Student: A tyrosine stands out on the target strand that this binder lies against. The target is an Sm ribonucleoprotein from Thermoprotei, and the design is a 70-residue minibinder.

Target sequence: MQESYLSASVQLMSVKTPLELLSKLKEMGVEVAVKLKDGSEYRGVVEEIDLAMNMILDKAIQVSEDGTPLVNYGRIFIRGSNIMYVAVQGDKVII

Starting binder: PSFKEAVKELFEEWKKTKDAKLMAEKVKEMFSDEEIADFMLARGYFPAAGEFKDKALEEFLEDTFKALAQ

In silico complex, binder last:
């Protein structure tokens, strides 16, 4: 298995079901940015996530719109209904 | 054009307008919803279901354009 050598974006391209996606996010251990419907943004590592996108982030920080750290929360719970999107951070291929 | 080519062309327009919503509207004219979702997923963007998917595309494009501008 050579999945550990693939970029986060490439590994996610092989995901076929929502359950596989959630499991892959936990397994990869990469930082995500979580954008909430109220415009706030949190960054951290997905520790737990369910099919409703309720999640626990570890090492979570709230960031400003330009990405400047505002508050270090550590471990937080985010209700999936508040989420606009989740973006995997790391070595993304830009275009 | 390919998604990559389209985004590069729209980046030049975005630099002039700074209007990511307009760019998202143009992307929706060029690609199906399924194609757009596949491109976003491949780049690690997972929009919440329902009415927020269009906003997620707008944010994805704005993030991409800001990265290209650096």
């Amino acid at each position: 298995m050579q999945e550990s050598y693939l970029s986060a974006s490439v590994q996610l391209m092989s995901v076929k079901t929502p359950l596989e996606l959630l499991s892959k996010l936990k397994e990869m251990g990469v930082e995500v940015a979580v954008k909430l419907k109220d415009g706030s943004e949190y960054r951290g590592v997905v520790e737990e996530i369910d099919l409703a996108m309720n999640m626990i982030l570890d090492k979570a920080i709230q960031v400003s719109e330009d990405g400047t750290p505002l508050v270090n929360y550590g471990r937080i719970f985010i209700r999936g209904s508040n989420i606009m999107y989740v973006a995997v951070q790391g070595d993304k291929v830009i275009i | 054009p390919s998604f990559k080519e389209a985004v590069k062309e729209l980046f030049e327009e975005w630099k002039k307008t700074k209007d990511a919503k307009l760019m998202a509207e143009k992307v929706k004219e060029m690609f199906s919803d399924e194609e757009i979702a596949d491109f976003m997923l491949a780049r690690g963007y997972f929009p919440a279901a329902g009415e927020f998917k269009d906003k997620a595309l707008e944010e994805f494009l704005e993030d991409t354009f800001k990265a290209l501008a650096q």

How do they fit together?

Tutor: The structures and binding changes all come from a prediction model, and none is measured. That tyrosine is the target's Y85. The binder runs a short strand alongside it, with binder G44, F46 and A48 making backbone hydrogen bonds to target V88, V86 and M84, respectively. Binder Y45 rests against target Y85 and A87.

The binder's fourth helix brings F52, K55, A56 and E59 up to the patch around target M84 and Y85. Farther along, its T64 and L68 join K4, V7 and K8 of the first helix around I95, the target's last residue. Each mutant is compared with its parent, the best design so far.

Student: What happens with F46P and L68M?

Tutor: Predicted binding is reduced. In the parent, F46 lies among target L21, L25, V86 and V88, while L68 meets target I94 and I95. The mutant cannot be placed reliably. Proline lacks both the aromatic ring and the backbone NH used in strand pairing, so it is the likelier cause, though the substitutions came together.

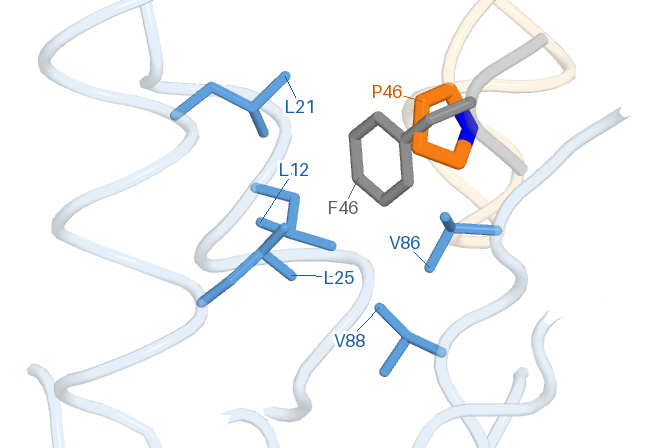
F46P overlaid on the parent's pose, with the old side chain gray, the new one orange and target residues, including L21, V86 and V88, blue. Here and below, any dashes link polar atoms that lie close in one sampled model; only those that persist from model to model count as bonds in the text.

Student: And G44M with F46V?

Tutor: This is a poorer predicted binder, with no dependable pose. Methionine adds bulk where the loop glycine pairs with target V88, and valine has less reach than phenylalanine toward the target's leucines. Either could unsettle the strand.

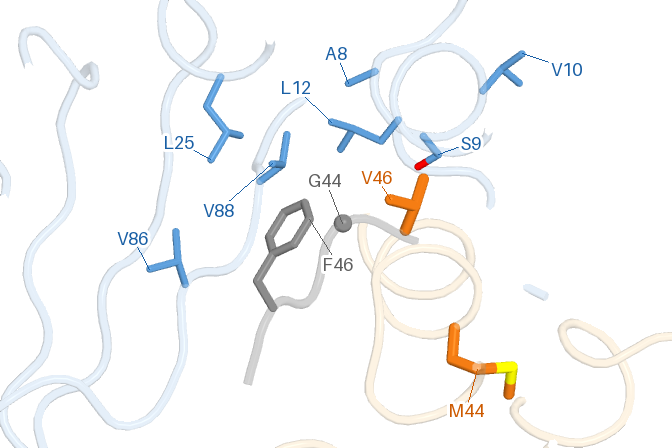
F46V and G44M on the parent's pose, near target L12, L25, V86 and V88.

Student: How about A42L and E59D?

Tutor: The calculation disfavors them. A42, in the third helix, only grazes target M13, whereas E59 forms a salt bridge with target K35 and leans on Y85. The shorter aspartate may reach less well, but the new contacts are uncertain.

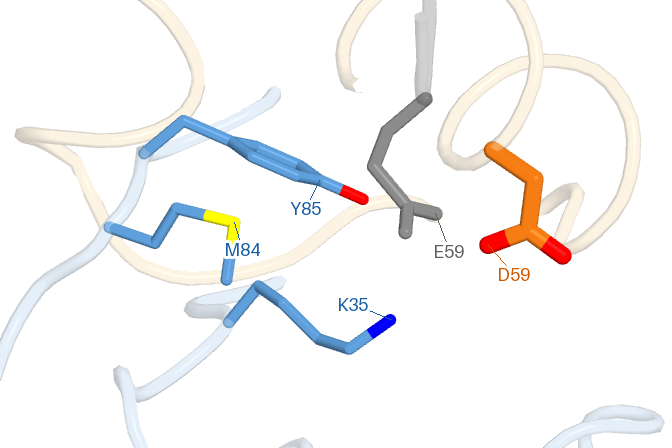
E59D on the parent's pose, beside target K35, M84 and Y85.

Student: What do G44S and F52N do?

Tutor: They are predicted to be harmful. Parent F52 covers target K37 and M84, whose long side chains offer a surface for a ring. Asparagine would cover less, and serine may constrain the loop by target V88, though no trustworthy pose confirms either idea.

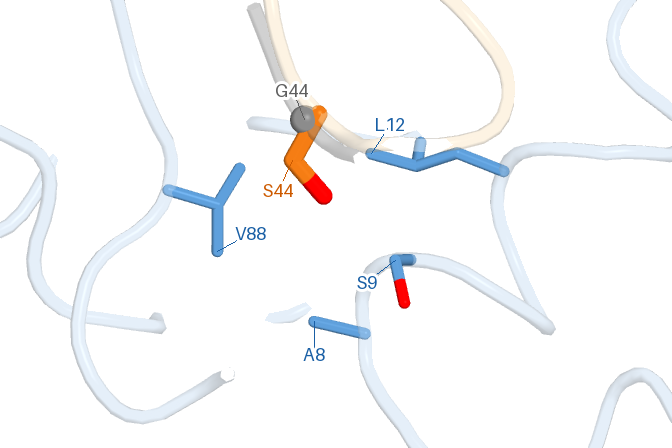
G44S with target A8, S9, L12 and V88.

Student: Suppose G44N is paired with A67L?

Tutor: Predicted binding drops, and the binder's placement becomes unclear. Both add bulk, one at the backbone pairing with target V88, the other where the fourth helix brushes target I94. Crowding is possible at either site.

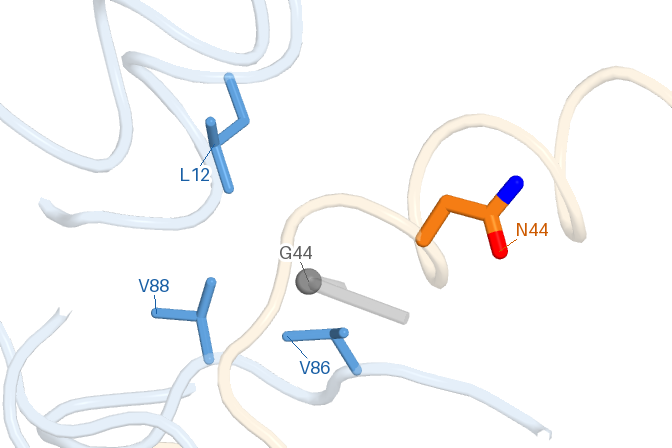
G44N on the parent's pose, near target L12, V86 and V88.

Student: What about K4S with A48E?

Tutor: That mutant is disfavored by the calculation and has no clear docking position. Serine shortens a side chain that touched target I95. Glutamate puts a charge where alanine sat against target M84, plausibly a bad match for a nonpolar spot.

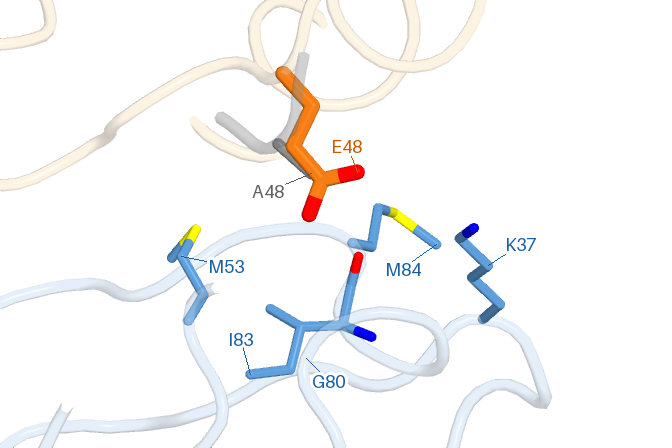
A48E on the parent's pose, among target K37, M53, I83 and M84.

Student: How do K4F and F46W fare?

Tutor: They make a poorer predicted binder. Phenylalanine might seem suited to target I95, but tryptophan may be too large for the hollow beside target L21 and V86. Without a reliable pose, that remains a guess.

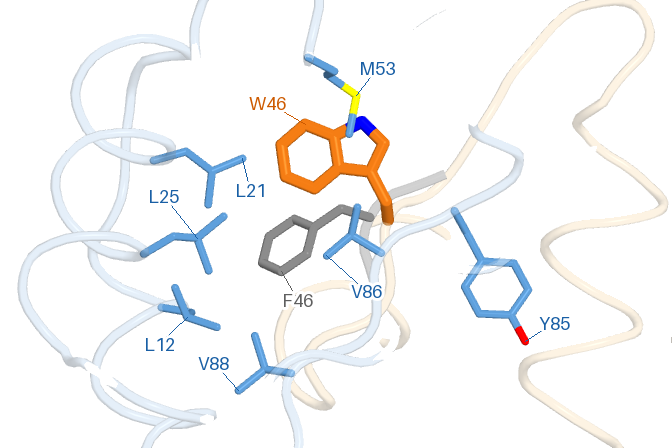
F46W on the parent's pose, among target L21, L25, M53, V86 and V88.

Student: And A42D with A48L?

Tutor: The pair is predicted to be harmful. One alanine, near target M13, becomes charged, and the other, hydrogen-bonded to target M84, becomes bulky. The mutant's contacts are unresolved, but with A48E it hints that binder position 48 has little room.

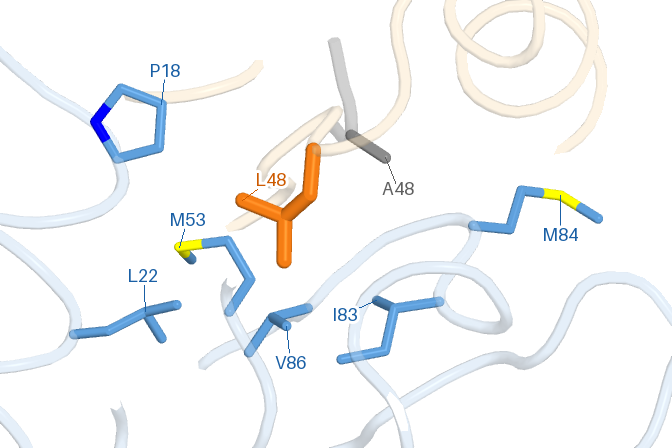
A48L with target P18, L22, M53, I83 and M84.

Student: What comes of F46Y and F52D?

Tutor: Predicted binding is reduced, and no convincing pose emerges. Tyrosine would bring a hydroxyl among the target's leucines and valines, while aspartate removes the ring over target K37 and M84. Either might weaken nonpolar packing.

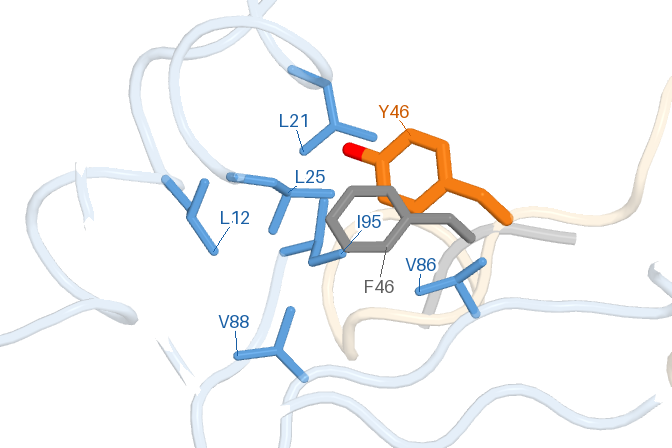
F46Y with target L12, L21, L25, V86 and V88.

Student: What about K8E and E59R?

Tutor: This is a far better predicted binder, and it becomes the parent. Where E59 paired with target K35, R59 forms a salt bridge with target E41, and it hydrogen-bonds to Y85 while still lying against it. That is despite the like charge of target R43 nearby. E8 keeps only a glancing contact with target I95.

Elsewhere, binder A48 gains contact with target I83 and binder K55 with Y85, while binder Y45 leaves Y85 and F46 leaves target L25. Arginine's long reach and hydrogen-bond donors probably explain much of the gain, but K8E may contribute.

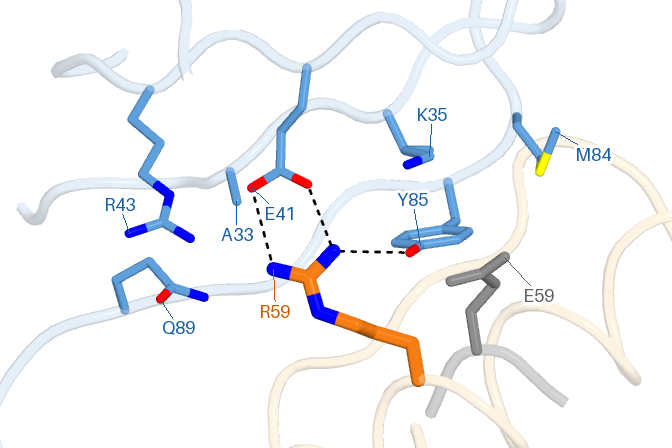
E59R with target K35, E41, R43 and Y85.

Student: From that parent, what do G44A and F46W do?

Tutor: Predicted binding is greatly reduced, with no credible placement. The parent's G44 pairs with target V88, and its F46 contacts target L21 and V86. Enlarging both may keep the two backbones from meeting.

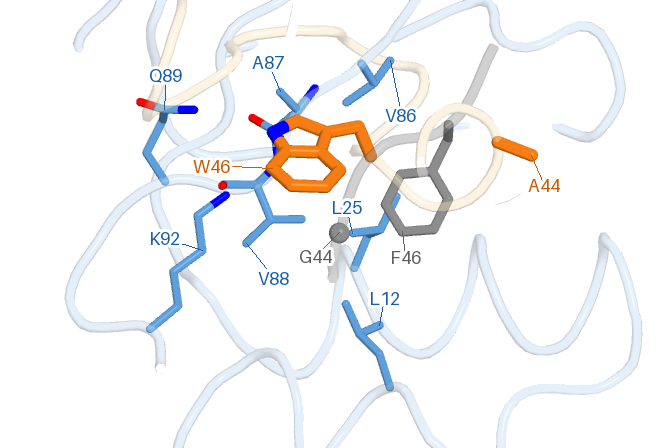
F46W and G44A on the parent's pose, near target L12, L25, V86 and V88.

Student: And F52Y with K55E?

Tutor: They are predicted to be harmless, but bring no clear gain, so the parent stays. Y52 still covers target K37 and M84, E55 still touches target M84 and Y85, and binder L41 picks up target V15. The retained ring seems sufficient at 52, and packing may matter more than charge at 55.

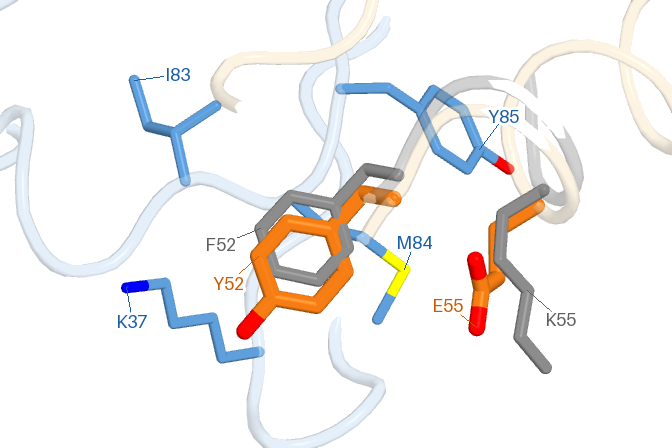
F52Y and K55E with target K37, I83, M84 and Y85.

Student: What if the binder takes R43K and L68E?

Tutor: The calculation strongly disfavors that. Binder position 43, in the third helix, hardly reaches target I95 with either residue. E68, however, loses leucine's contact with I95, and binder K4 and V7 lose theirs too. A charge may disrupt this nonpolar cluster around the target's tail.

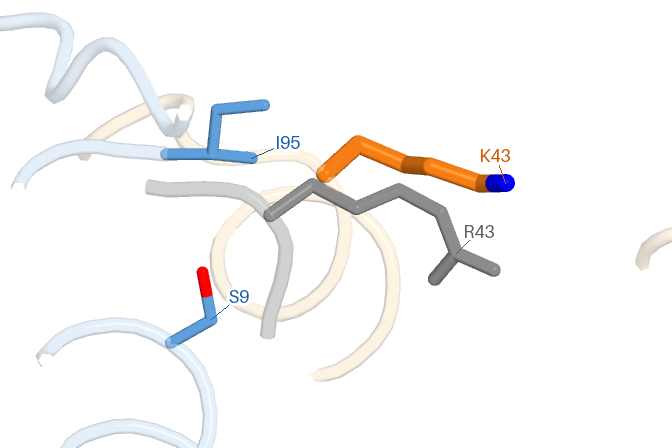
Binder R43K with target S9 and I95.

Student: How about F52H and A67L?

Tutor: The mutant is a much poorer predicted binder, and its pose is uncertain. Histidine is smaller and more polar than the ring that covered target K37 and M84. A67 has no stable target contact in this parent, but leucine there could disturb the binder's own packing.

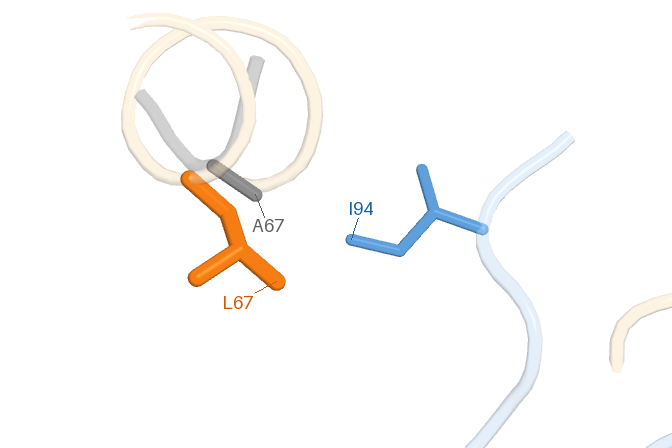
A67L on the parent's pose, beside target I94.

Student: What happens with K4R and L41M?

Tutor: Predicted binding is essentially unchanged, and neither is kept. R4 stays against target I95 and adds a hydrogen bond to its backbone, and binder R43 also settles onto I95. In the third helix, M41 trades leucine's contact with target L21 for a faint one with L12. Gains and losses may cancel.

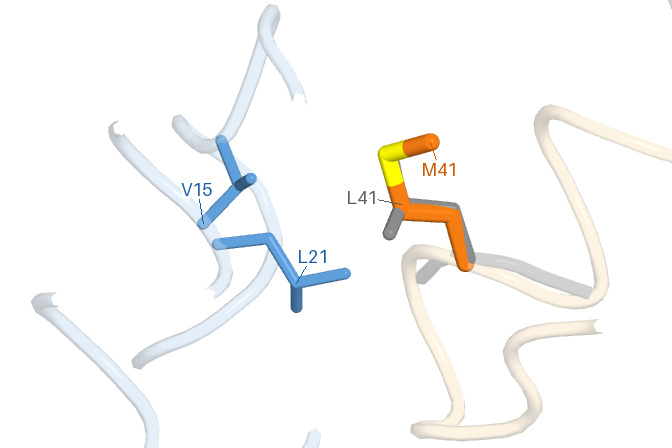
L41M with target V15 and L21.

Student: And Y45F together with F52D?

Tutor: These are predicted to be very harmful, leaving no dependable pose. Y45F only removes a hydroxyl from the ring on target A87, whereas F52D replaces the whole ring over target K37 and M84. I suspect the aspartate more, though neither appears alone.

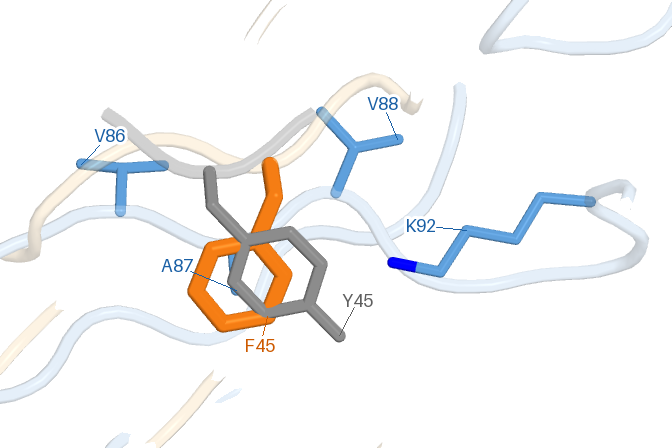
Y45F on the parent's pose, near target V86, A87, V88 and K92.

Student: What do V7I and P47A give?

Tutor: Predicted binding is improved, and this mutant becomes the parent. I7 touches target I95 as valine did, and A47, like proline, only skims target M84 and Y85. The new contacts lie elsewhere, between binder L41 and target V15 and between binder R59 and target A87. Alanine may let the strand pair more comfortably, or isoleucine may fill space better, but their own contacts don't explain the gain.

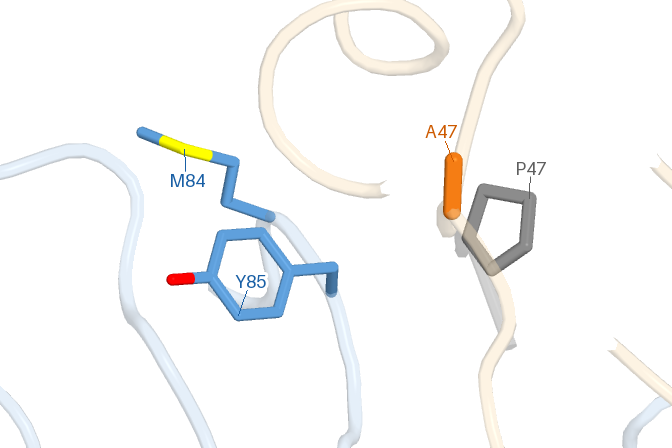
P47A with target M84 and Y85.

Student: How does that parent take A42N and Y45H?

Tutor: Predicted binding is sharply reduced, and the mutant cannot be positioned with confidence. A42 lay at the fringe of target S9 and L12, and Y45 rested on target A87. Asparagine might crowd the first site, or histidine cover the second poorly.

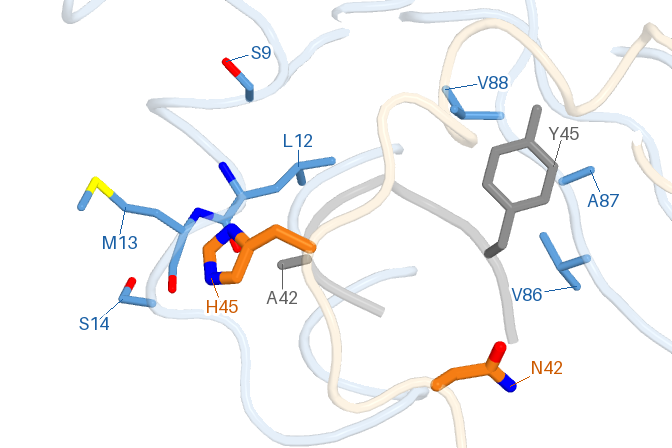
Y45H and A42N on the parent's pose, near target S9, L12, M13 and A87.

Student: And F60V with L68F?

Tutor: They are heavily disfavored by the calculation. F68 actually gains packing against target I94 and I95, where this parent's L68 has no lasting contact, and neither residue at 60 steadily touches the target. The contacts therefore don't account for the loss. Shrinking F60 may undermine the binder's own fold.

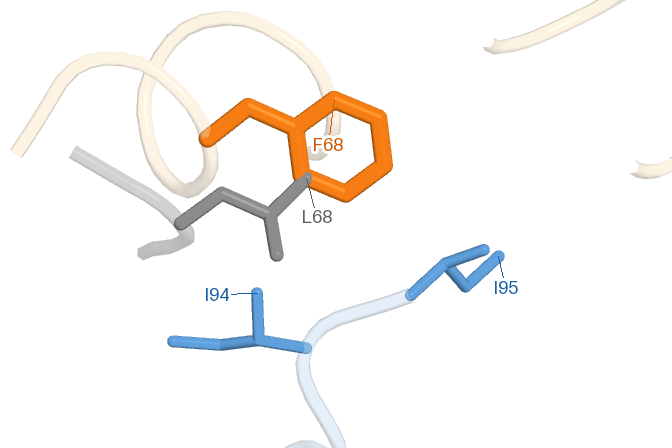
L68F with target I94 and I95.

Student: Which design is best overall?

Tutor: The one carrying V7I, K8E, P47A and E59R. It is a far better predicted binder than the start, and its interface is modelled with confidence.

Its sequence: PSFKEAIEELFEEWKKTKDAKLMAEKVKEMFSDEEIADFMLARGYFAAAGEFKDKALERFLEDTFKALAQ

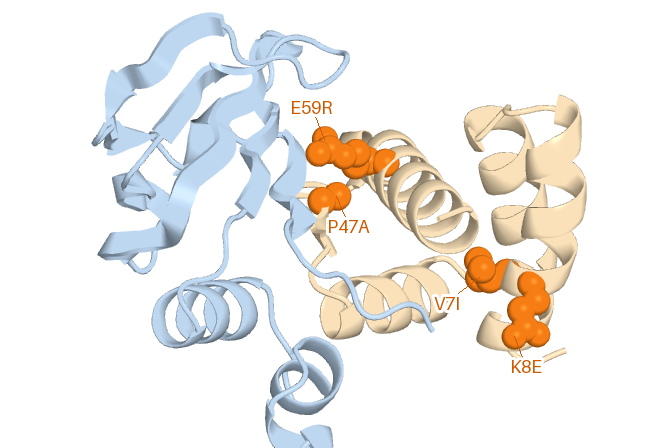
The whole final complex, with the target pale blue, the binder pale orange and the side chains that differ from the start as orange spheres.

Student: So what does this target want from a binder?

Tutor: The predictions favor a short strand whose backbone pairs with target M84, V86 and V88. On the binder, that goes with glycine at 44, tyrosine at 45, alanines at 47 and 48, and phenylalanine at 46, reaching among target P18, L21, L22, M53 and V86. Binder L41 extends the packing to target V15, K16, T17 and L21.

From the binder's fourth helix, they favor phenylalanine or tyrosine at 52 over target K37 and M84, and arginine at 59 to engage target E41 and Y85. Binder position 55 appears to accept either charge, while lysine or arginine at 4 and a branched nonpolar residue at 7 suit target I95.

Because the substitutions came in pairs, these individual preferences are inferences. With that caution, the predictions argue against enlarging binder 44 or 48, replacing F46, putting small polar residues at 52, adding charge at 68, or shrinking F60 just because it makes no steady contact with the target.